# Substitutions in a nanobody modelled against an AMMECR1 domain-containing protein

The target is a bacterial AMMECR1 domain-containing protein.

Target sequence: MSLKSGNEPVPVQIARTTIEVYIREGRIVTTDEVPPFGENPAGCFVSIHAHGSLRGCIGTILPTKETVAAEIIRNAVSASTEDPRFDAVRSEELEELDISVDILSEPEPVRSTDELDPERYGVIVTSGIRRGLLLPALDGVDTVYDQLAIARRKGGIAPDEQCAIQRFTVVRYS

Starting nanobody, numbered sequentially rather than by an antibody scheme: DVQLVESGGGLVQPGGSLRLSCAASESDLSKQVTAWYRQGPGEQRELVAVIITDADIIYADSVKGRFTISRDNAKNMVYLLMSNLRPEDTAVYYCNRYNGEPWGQGTQVTVSS

Co-folded model of the target and the binder:
Amino acid sequence: MSLKSGNEPVPVQIARTTIEVYIREGRIVTTDEVPPFGENPAGCFVSIHAHGSLRGCIGTILPTKETVAAEIIRNAVSASTEDPRFDAVRSEELEELDISVDILSEPEPVRSTDELDPERYGVIVTSGIRRGLLLPALDGVDTVYDQLAIARRKGGIAPDEQCAIQRFTVVRYS
Amino acid sequence: DVQLVESGGGLVQPGGSLRLSCAASESDLSKQVTAWYRQGPGEQRELVAVIITDADIIYADSVKGRFTISRDNAKNMVYLLMSNLRPEDTAVYYCNRYNGEPWGQGTQVTVSS
Repeated sequence: MSLKSGNEPVPVQIARTTIEVYIREGRIVTTDEVPPFGENPAGCFVSIHAHGSLRGCIGTILPTKETVAAEIIRNAVSASTEDPRFDAVRSEELEELDISVDILSEPEPVRSTDELDPERYGVIVTSGIRRGLLLPALDGVDTVYDQLAIARRKGGIAPDEQCAIQRFTVVRYS
Repeated sequence: DVQLVESGGGLVQPGGSLRLSCAASESDLSKQVTAWYRQGPGEQRELVAVIITDADIIYADSVKGRFTISRDNAKNMVYLLMSNLRPEDTAVYYCNRYNGEPWGQGTQVTVSS
């Protein structure tokens, strides 16, 4: 049995170490036990694939921890063991996991669609308590119109319903 | 852009199940927002399901709880598992990128006793 090499980006190393320690030992690493990465809070998504298929994906849009490293640790535990679509990751699967981490900027409001770009920006649409989010750079989502239409549908927001729009950027580590 | 090829349609009795398949030869479906649509006799094409990411899926209200869209990244396939089929599900089914063109030939699903 061997661990994946240290060639992975630091956010991925944090997620992988967290998952491996949690699955093997039942404990959650602290930020002191992982490589340093950023000091500021950020929302993030941890995505796990095995053999090309989704195995777990959990994330936070807005940070819940004081640092992005702590957020990655939290979401890595959740993605590996608390995604209701899947059973918890087992120790014999650990060598087969493909892990990615998406780190989100703080969302900022926009006043017009001219400030959007489906390749560069994700979107959040909000109407009352209803909210829909769509990541940037999704193959097959080529226009601002399509990006907003999908985000509205995810949030249950009608096409002609007034909503607030925010944009954000994502850096993917894999 | 890249044409997707639908298969798996057929004749099935009400309450039955079918799994439709969507294959691509040149695009990586693991990274593509992919949707199933259908067009019944004399009807406009309507959205059935969208897979945005493996974790992020939308269904039309008319099929929620009965249909499941999924993706197999190793095989580069998108599927639509249709359960508890009804006569009104009779249609030609298409897979495509979201609002994309061109459309493939589709695969016919007929739900009849």

All structures and binding outcomes here are computed predictions, not measurements.

## Trial 1: Val33→Phe

The substitution Val33→Phe, in the binder's CDR1, gives a large predicted loss in binding. In the starting design, which is the current lead, Val33 rests against target Leu138 and Val141, and its backbone forms a hydrogen bond with that of target Asp139. The variant cannot be placed reliably on the target. Phenylalanine is also hydrophobic, so size is the likelier problem: a ring may not fit where the backbones approach so closely. Val33 stays.

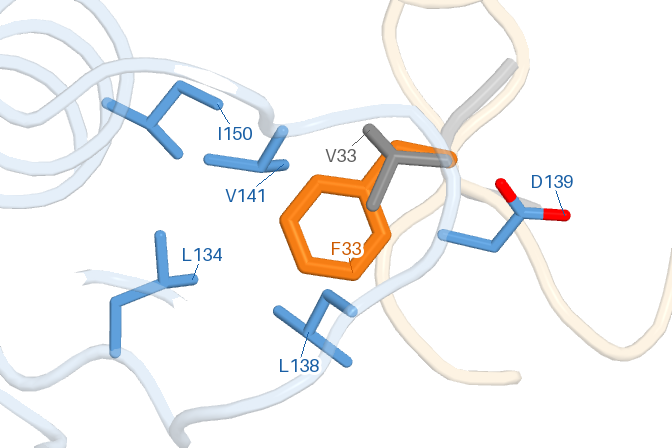
Val33→Phe laid onto the earlier design's pose, with the old side chain gray, the new one orange, and target residues, including Leu138, Asp139 and Val141, blue. Each close-up shows one of several predicted models, with close polar atoms joined by dashes; some don't hold up in repeat predictions, and the text doesn't count them.

## Trial 2: Arg97→Lys

With Arg97→Lys in CDR3, predicted binding is essentially unchanged. Both side chains lie against target Gly140 and form a salt bridge with target Asp142, which suggests that either long, positive residue serves this acidic loop. A hydrogen bond between the backbone of binder Asp54 and target Arg85 disappears at no evident net cost. The current lead keeps Arg97.

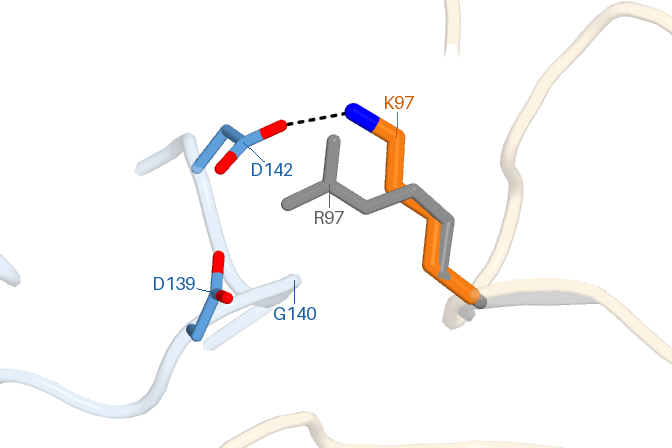
Arg97→Lys beside target Asp139, Gly140 and Asp142.

## Trial 3: Tyr98→Arg

Tyr98→Arg, also in CDR3, is expected to reduce affinity sharply. The binder's tyrosine lies against Asp146 and Ile150 on a target helix, whereas the arginine variant has no dependable bound arrangement. Although arginine could in principle pair with the aspartate, a flexible, charged side chain is probably a poor replacement for a flat ring next to isoleucine. The substitution is discarded.

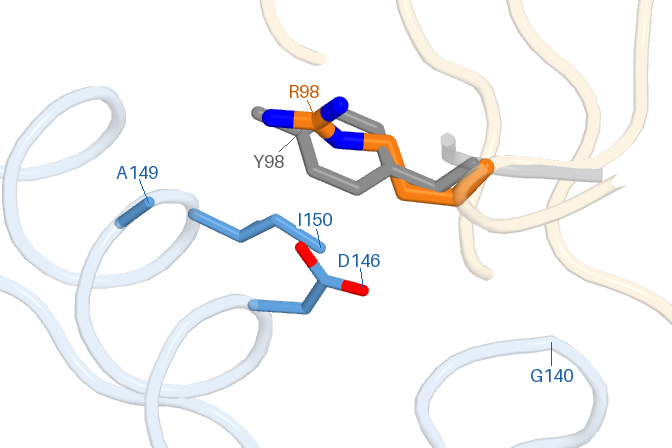
Tyr98→Arg with target Gly140, Asp146, Ala149 and Ile150.

## Trial 4: Tyr98→Asn

The Tyr98→Asn variant is predicted to bind far more weakly than the current lead. Again the model finds no convincing complex. Asparagine is short and polar, and presumably cannot cover target Asp146 and Ile150 as the ring does. Since a charged and a neutral replacement both fare badly, the common cause may be the missing aromatic surface. Tyr98 is retained.

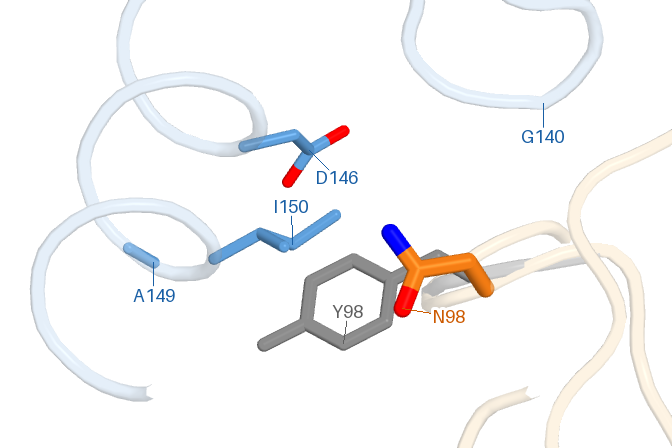
Tyr98→Asn near target Asp146, Ala149 and Ile150.

## Trial 5: Asp54→Thr

In CDR2, Asp54→Thr is predicted to diminish binding greatly. Binder Asp54 forms a hydrogen bond with target His49, touches target Leu54 and, through its backbone, bonds to target Arg85. With threonine, the binder's position becomes uncertain. Threonine lacks the carboxylate and branches close to the backbone, so it may miss the histidine or distort the loop. Asp54 remains.

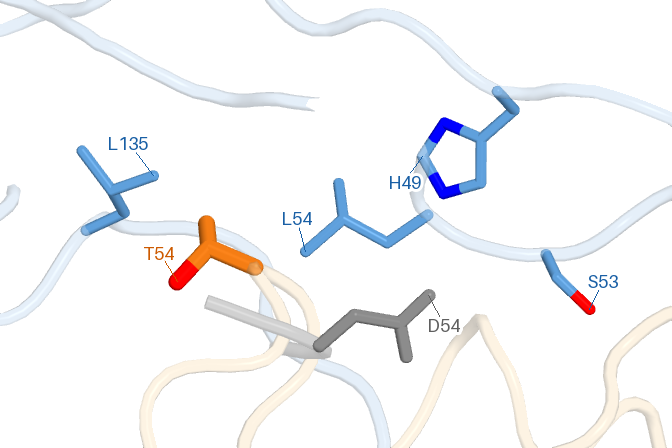
Asp54→Thr laid onto the earlier design's pose, near target His49, Ser53 and Leu54.

## Trial 6: Tyr98→Phe

Tyr98→Phe yields a predicted gain in binding. The binder's ring keeps its contacts with target Asp146 and Ile150 and now also meets Ala149, although the backbone bond from binder Asp54 to target Arg85 is lost. Removing the hydroxyl plausibly lets the ring settle against the nonpolar part of the helix. Together with the arginine and asparagine results, this suggests that the ring is the useful part of tyrosine here. The Phe98 variant becomes the current lead.

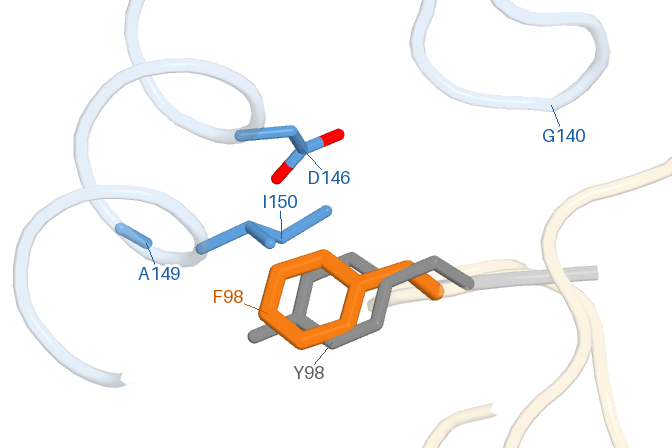
Tyr98→Phe alongside target Asp146, Ala149 and Ile150.

## Trial 7: Ile52→Met/Asp56→Ser/Asn99→Asp

Combining Ile52→Met/Asp56→Ser in CDR2 with Asn99→Asp in CDR3 brings a large predicted loss. In the current lead, Ile52 nestles among target Leu134, Ile150 and Lys154, Asp56 forms a salt bridge with that lysine, and Asn99 forms a hydrogen bond with target Asp146. No reliable complex emerges for the variant. Methionine changes the shape of a hydrophobic contact, serine removes a charge pair, and the new aspartate may repel Asp146. Their effects cannot be separated, and none is kept.

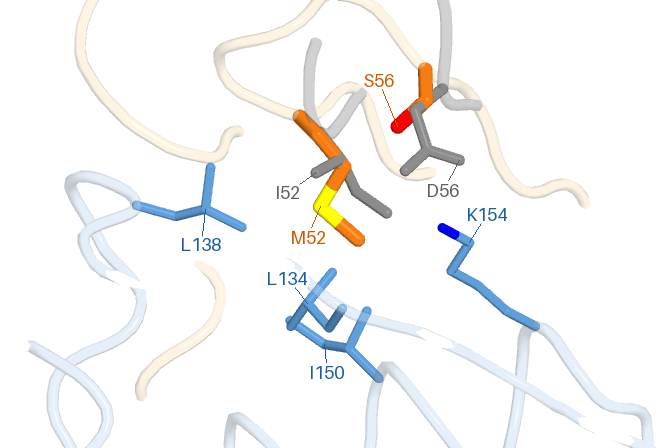
Ile52→Met/Asp56→Ser laid onto the earlier design's pose, with target Leu134, Leu138, Ile150 and Lys154.

## Trial 8: Asp56→Lys

On its own, Asp56→Lys is expected to reduce affinity severely. The substitution puts a positive charge where the binder's aspartate pairs with target Lys154, and the modelled complex is no longer trustworthy. Turning attraction into repulsion is the simplest explanation, though the longer side chain could also contribute. The current lead keeps Asp56.

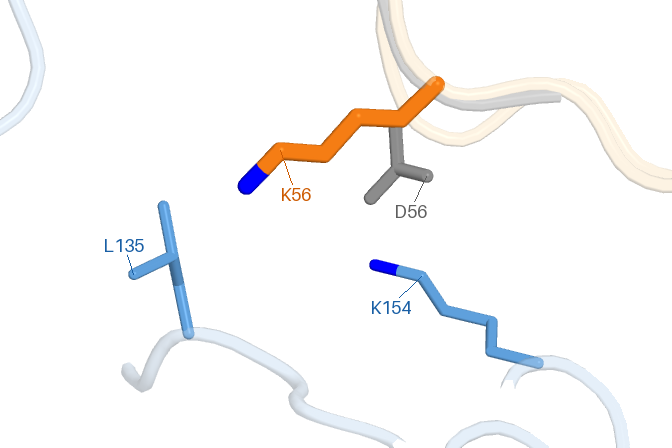
Asp56→Lys laid onto the earlier design's pose, near target Leu135 and Lys154.

## Trial 9: Ile52→Arg/Asp54→Asn/Ala55→Ile

The CDR2 variant Ile52→Arg/Asp54→Asn/Ala55→Ile is predicted to bind much more weakly. Beforehand, binder Ile52 occupies its largely hydrophobic site, Asp54 touches target Leu54, and Ala55 sits against target Cys57 with a backbone hydrogen bond to target Arg85. Afterwards, the binder has no well-defined placement. Arginine may bury a charge beside target Lys154, asparagine removes a negative charge, and isoleucine may crowd the alanine's space. Any of these could be responsible, and the set is dropped.

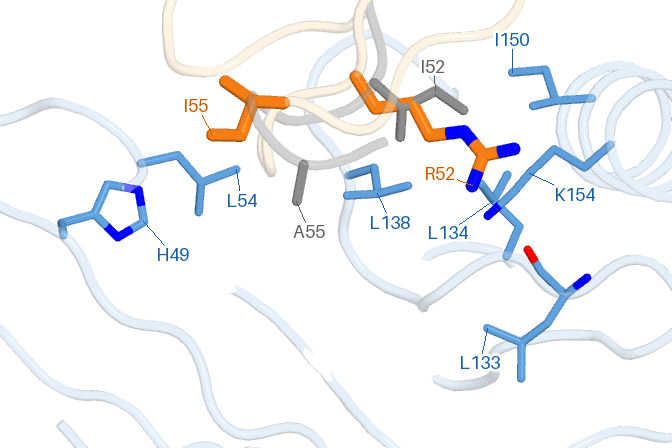
Ile52→Arg/Ala55→Ile laid onto the earlier design's pose, among target residues including His49, Leu54, Leu134, Ile150 and Lys154.

## Trial 10: Ile58→Trp

Ile58→Trp, in CDR2, is predicted to boost binding. Like isoleucine, the binder's tryptophan lies against target Arg153 and Lys154, but it adds a hydrogen bond to the backbone of Arg153. An indole suits such a site, since its broad face can cover long basic side chains while its NH donates a hydrogen bond. Elsewhere, binder Asn99 gains close contact with target Asp146, and binder Gln32 loses its contact with target Asp139. Trp58 joins Phe98 in the current lead.

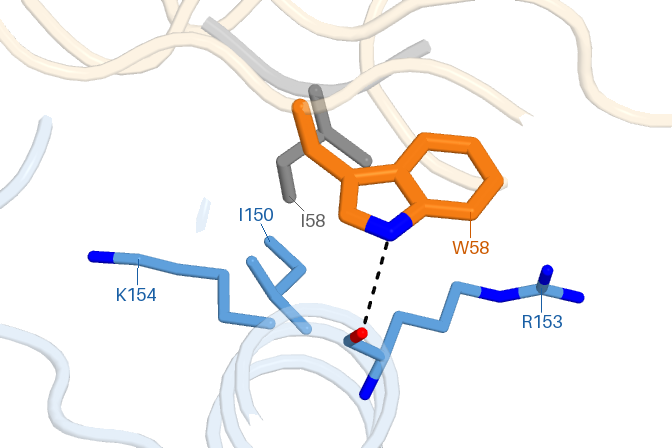
Ile58→Trp with target Ile150, Arg153 and Lys154.

## Trial 11: Asp28→Asn/Ser30→Gly/Ile57→Met

Together, Asp28→Asn/Ser30→Gly in CDR1 and Ile57→Met in CDR2 are expected to enhance affinity. None of these binder positions touches the target consistently, before or after, so direct contacts do not explain the result. However, binder Gln32 regains its contact with target Asp139, and binder Asp54 recovers a hydrogen bond to target His49 that the current lead lacks. A subtle change in loop shape is possible, but no single substitution can be credited. All three are carried forward.

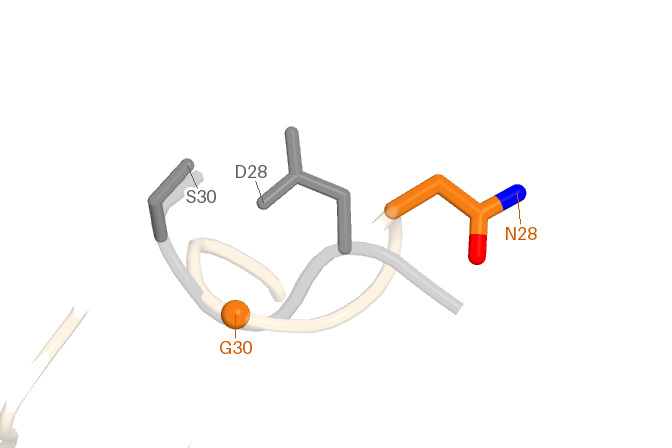
Asp28→Asn/Ser30→Gly, with no target residue close enough to be drawn.

## Trial 12: Arg97→Gly

A large predicted loss follows Arg97→Gly. The binder's arginine forms a salt bridge with target Asp142, whereas glycine makes no lasting contact with the target. Because lysine keeps both the bridge and the predicted binding in trial 2, a positive charge with enough reach seems to be what matters. Glycine may also loosen CDR3. Arg97 stays.

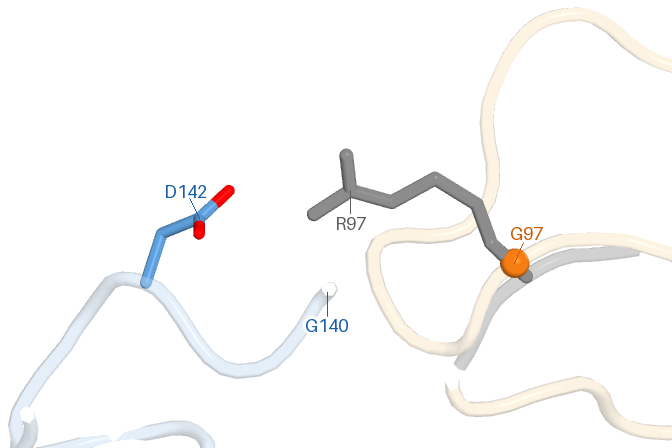
Arg97→Gly beside target Gly140 and Asp142.

## Trial 13: Ala55→Met

Ala55→Met is predicted to diminish binding substantially. The binder's methionine still touches target Leu54 and Cys57, as alanine does, but the backbone hydrogen bond to target Arg85 is gone. So is the bond between neighbouring binder Asp54 and target His49. The larger side chain probably pushes CDR2 out of position, a reading that also fits the isoleucine in trial 9, though that variant does not isolate it. The current lead retains Ala55.

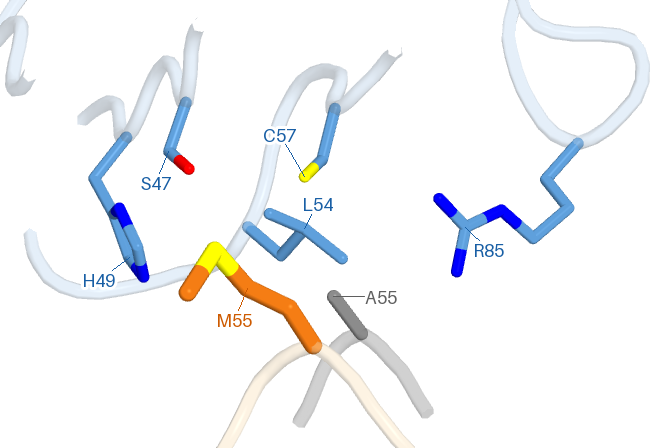
Ala55→Met among target Ser47, His49, Leu54, Cys57 and Arg85.

## Trial 14: Asn99→Leu

With Asn99→Leu, the binder is predicted to bind far more weakly. Leucine still touches target Asp146 and also reaches target Tyr145, but it cannot reproduce asparagine's hydrogen bond to the aspartate. The added contact apparently does not compensate for placing a nonpolar group against a carboxylate. A need for a hydrogen-bond donor would also fit trial 7, where aspartate occupies this position. Asn99 is kept.

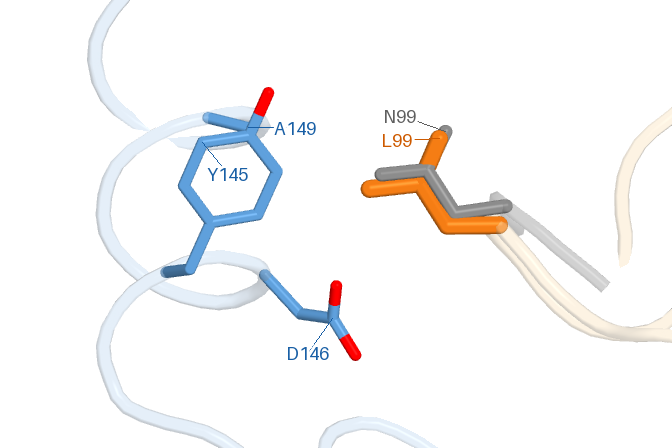
Asn99→Leu with target Tyr145, Asp146 and Ala149.

## Trial 15: Asp54→Asn/Asp56→Pro/Met57→Leu

Asp54→Asn/Asp56→Pro/Met57→Leu, all in CDR2, is expected to reduce affinity markedly. In the current lead, Asp54 engages target His49 and Leu54, Asp56 pairs with target Lys154, and Met57 has no regular partner. The variant does not settle into a credible complex. It loses two negative charges, and proline may constrain the loop, but the blame cannot be assigned to one substitution. The current lead is unchanged.

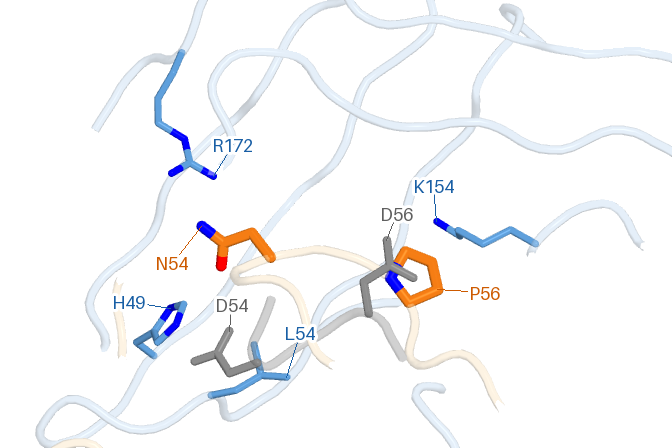
Asp54→Asn/Asp56→Pro laid onto the earlier design's pose, with target His49, Leu54, Lys154 and Arg172.

## The resulting design

The best design comes from trial 11 and carries Asp28→Asn/Ser30→Gly/Ile57→Met/Ile58→Trp/Tyr98→Phe. It is predicted to bind much more tightly than the starting nanobody, with moderate confidence in the modelled interface.

Its sequence: DVQLVESGGGLVQPGGSLRLSCAASESNLGKQVTAWYRQGPGEQRELVAVIITDADMWYADSVKGRFTISRDNAKNMVYLLMSNLRPEDTAVYYCNRFNGEPWGQGTQVTVSS

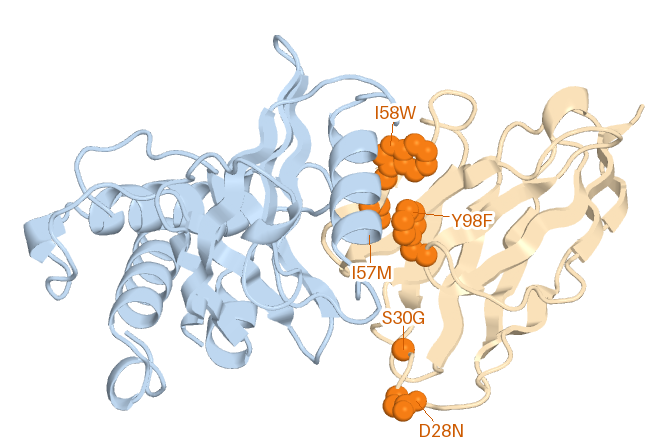
The whole final complex, with the target pale blue, the binder pale orange and the side chains that differ from the start shown as orange spheres.

## What the predictions favor against this target

Along the target helix, the predictions favor aromatic binder residues: phenylalanine at 98 against Ala149 and Ile150, and tryptophan at 58 over Arg153 and Lys154. Binder Ile52 supplies hydrophobic contact with target Leu134, Leu138 and Ile150, although it is never varied alone.

They also favor matched polar partners. Binder position 97 suits arginine or lysine opposite target Asp142, position 56 aspartate opposite target Lys154, position 54 aspartate beside target His49, and position 99 asparagine beside target Asp146. Compact side chains are preferred at binder Val33 and Ala55, whose backbones bond to target Asp139 and Arg85, respectively. Binder Asn28, Gly30 and Met57 are favored only as a group.

The substitutions predicted to cost the most, and so to avoid, add bulk at 33 or 55, exchange the ring at 98 for a charged or small polar group, reverse the charge at 56, remove it at 54 or 97, or replace the hydrogen-bond donor at 99 with a nonpolar side chain.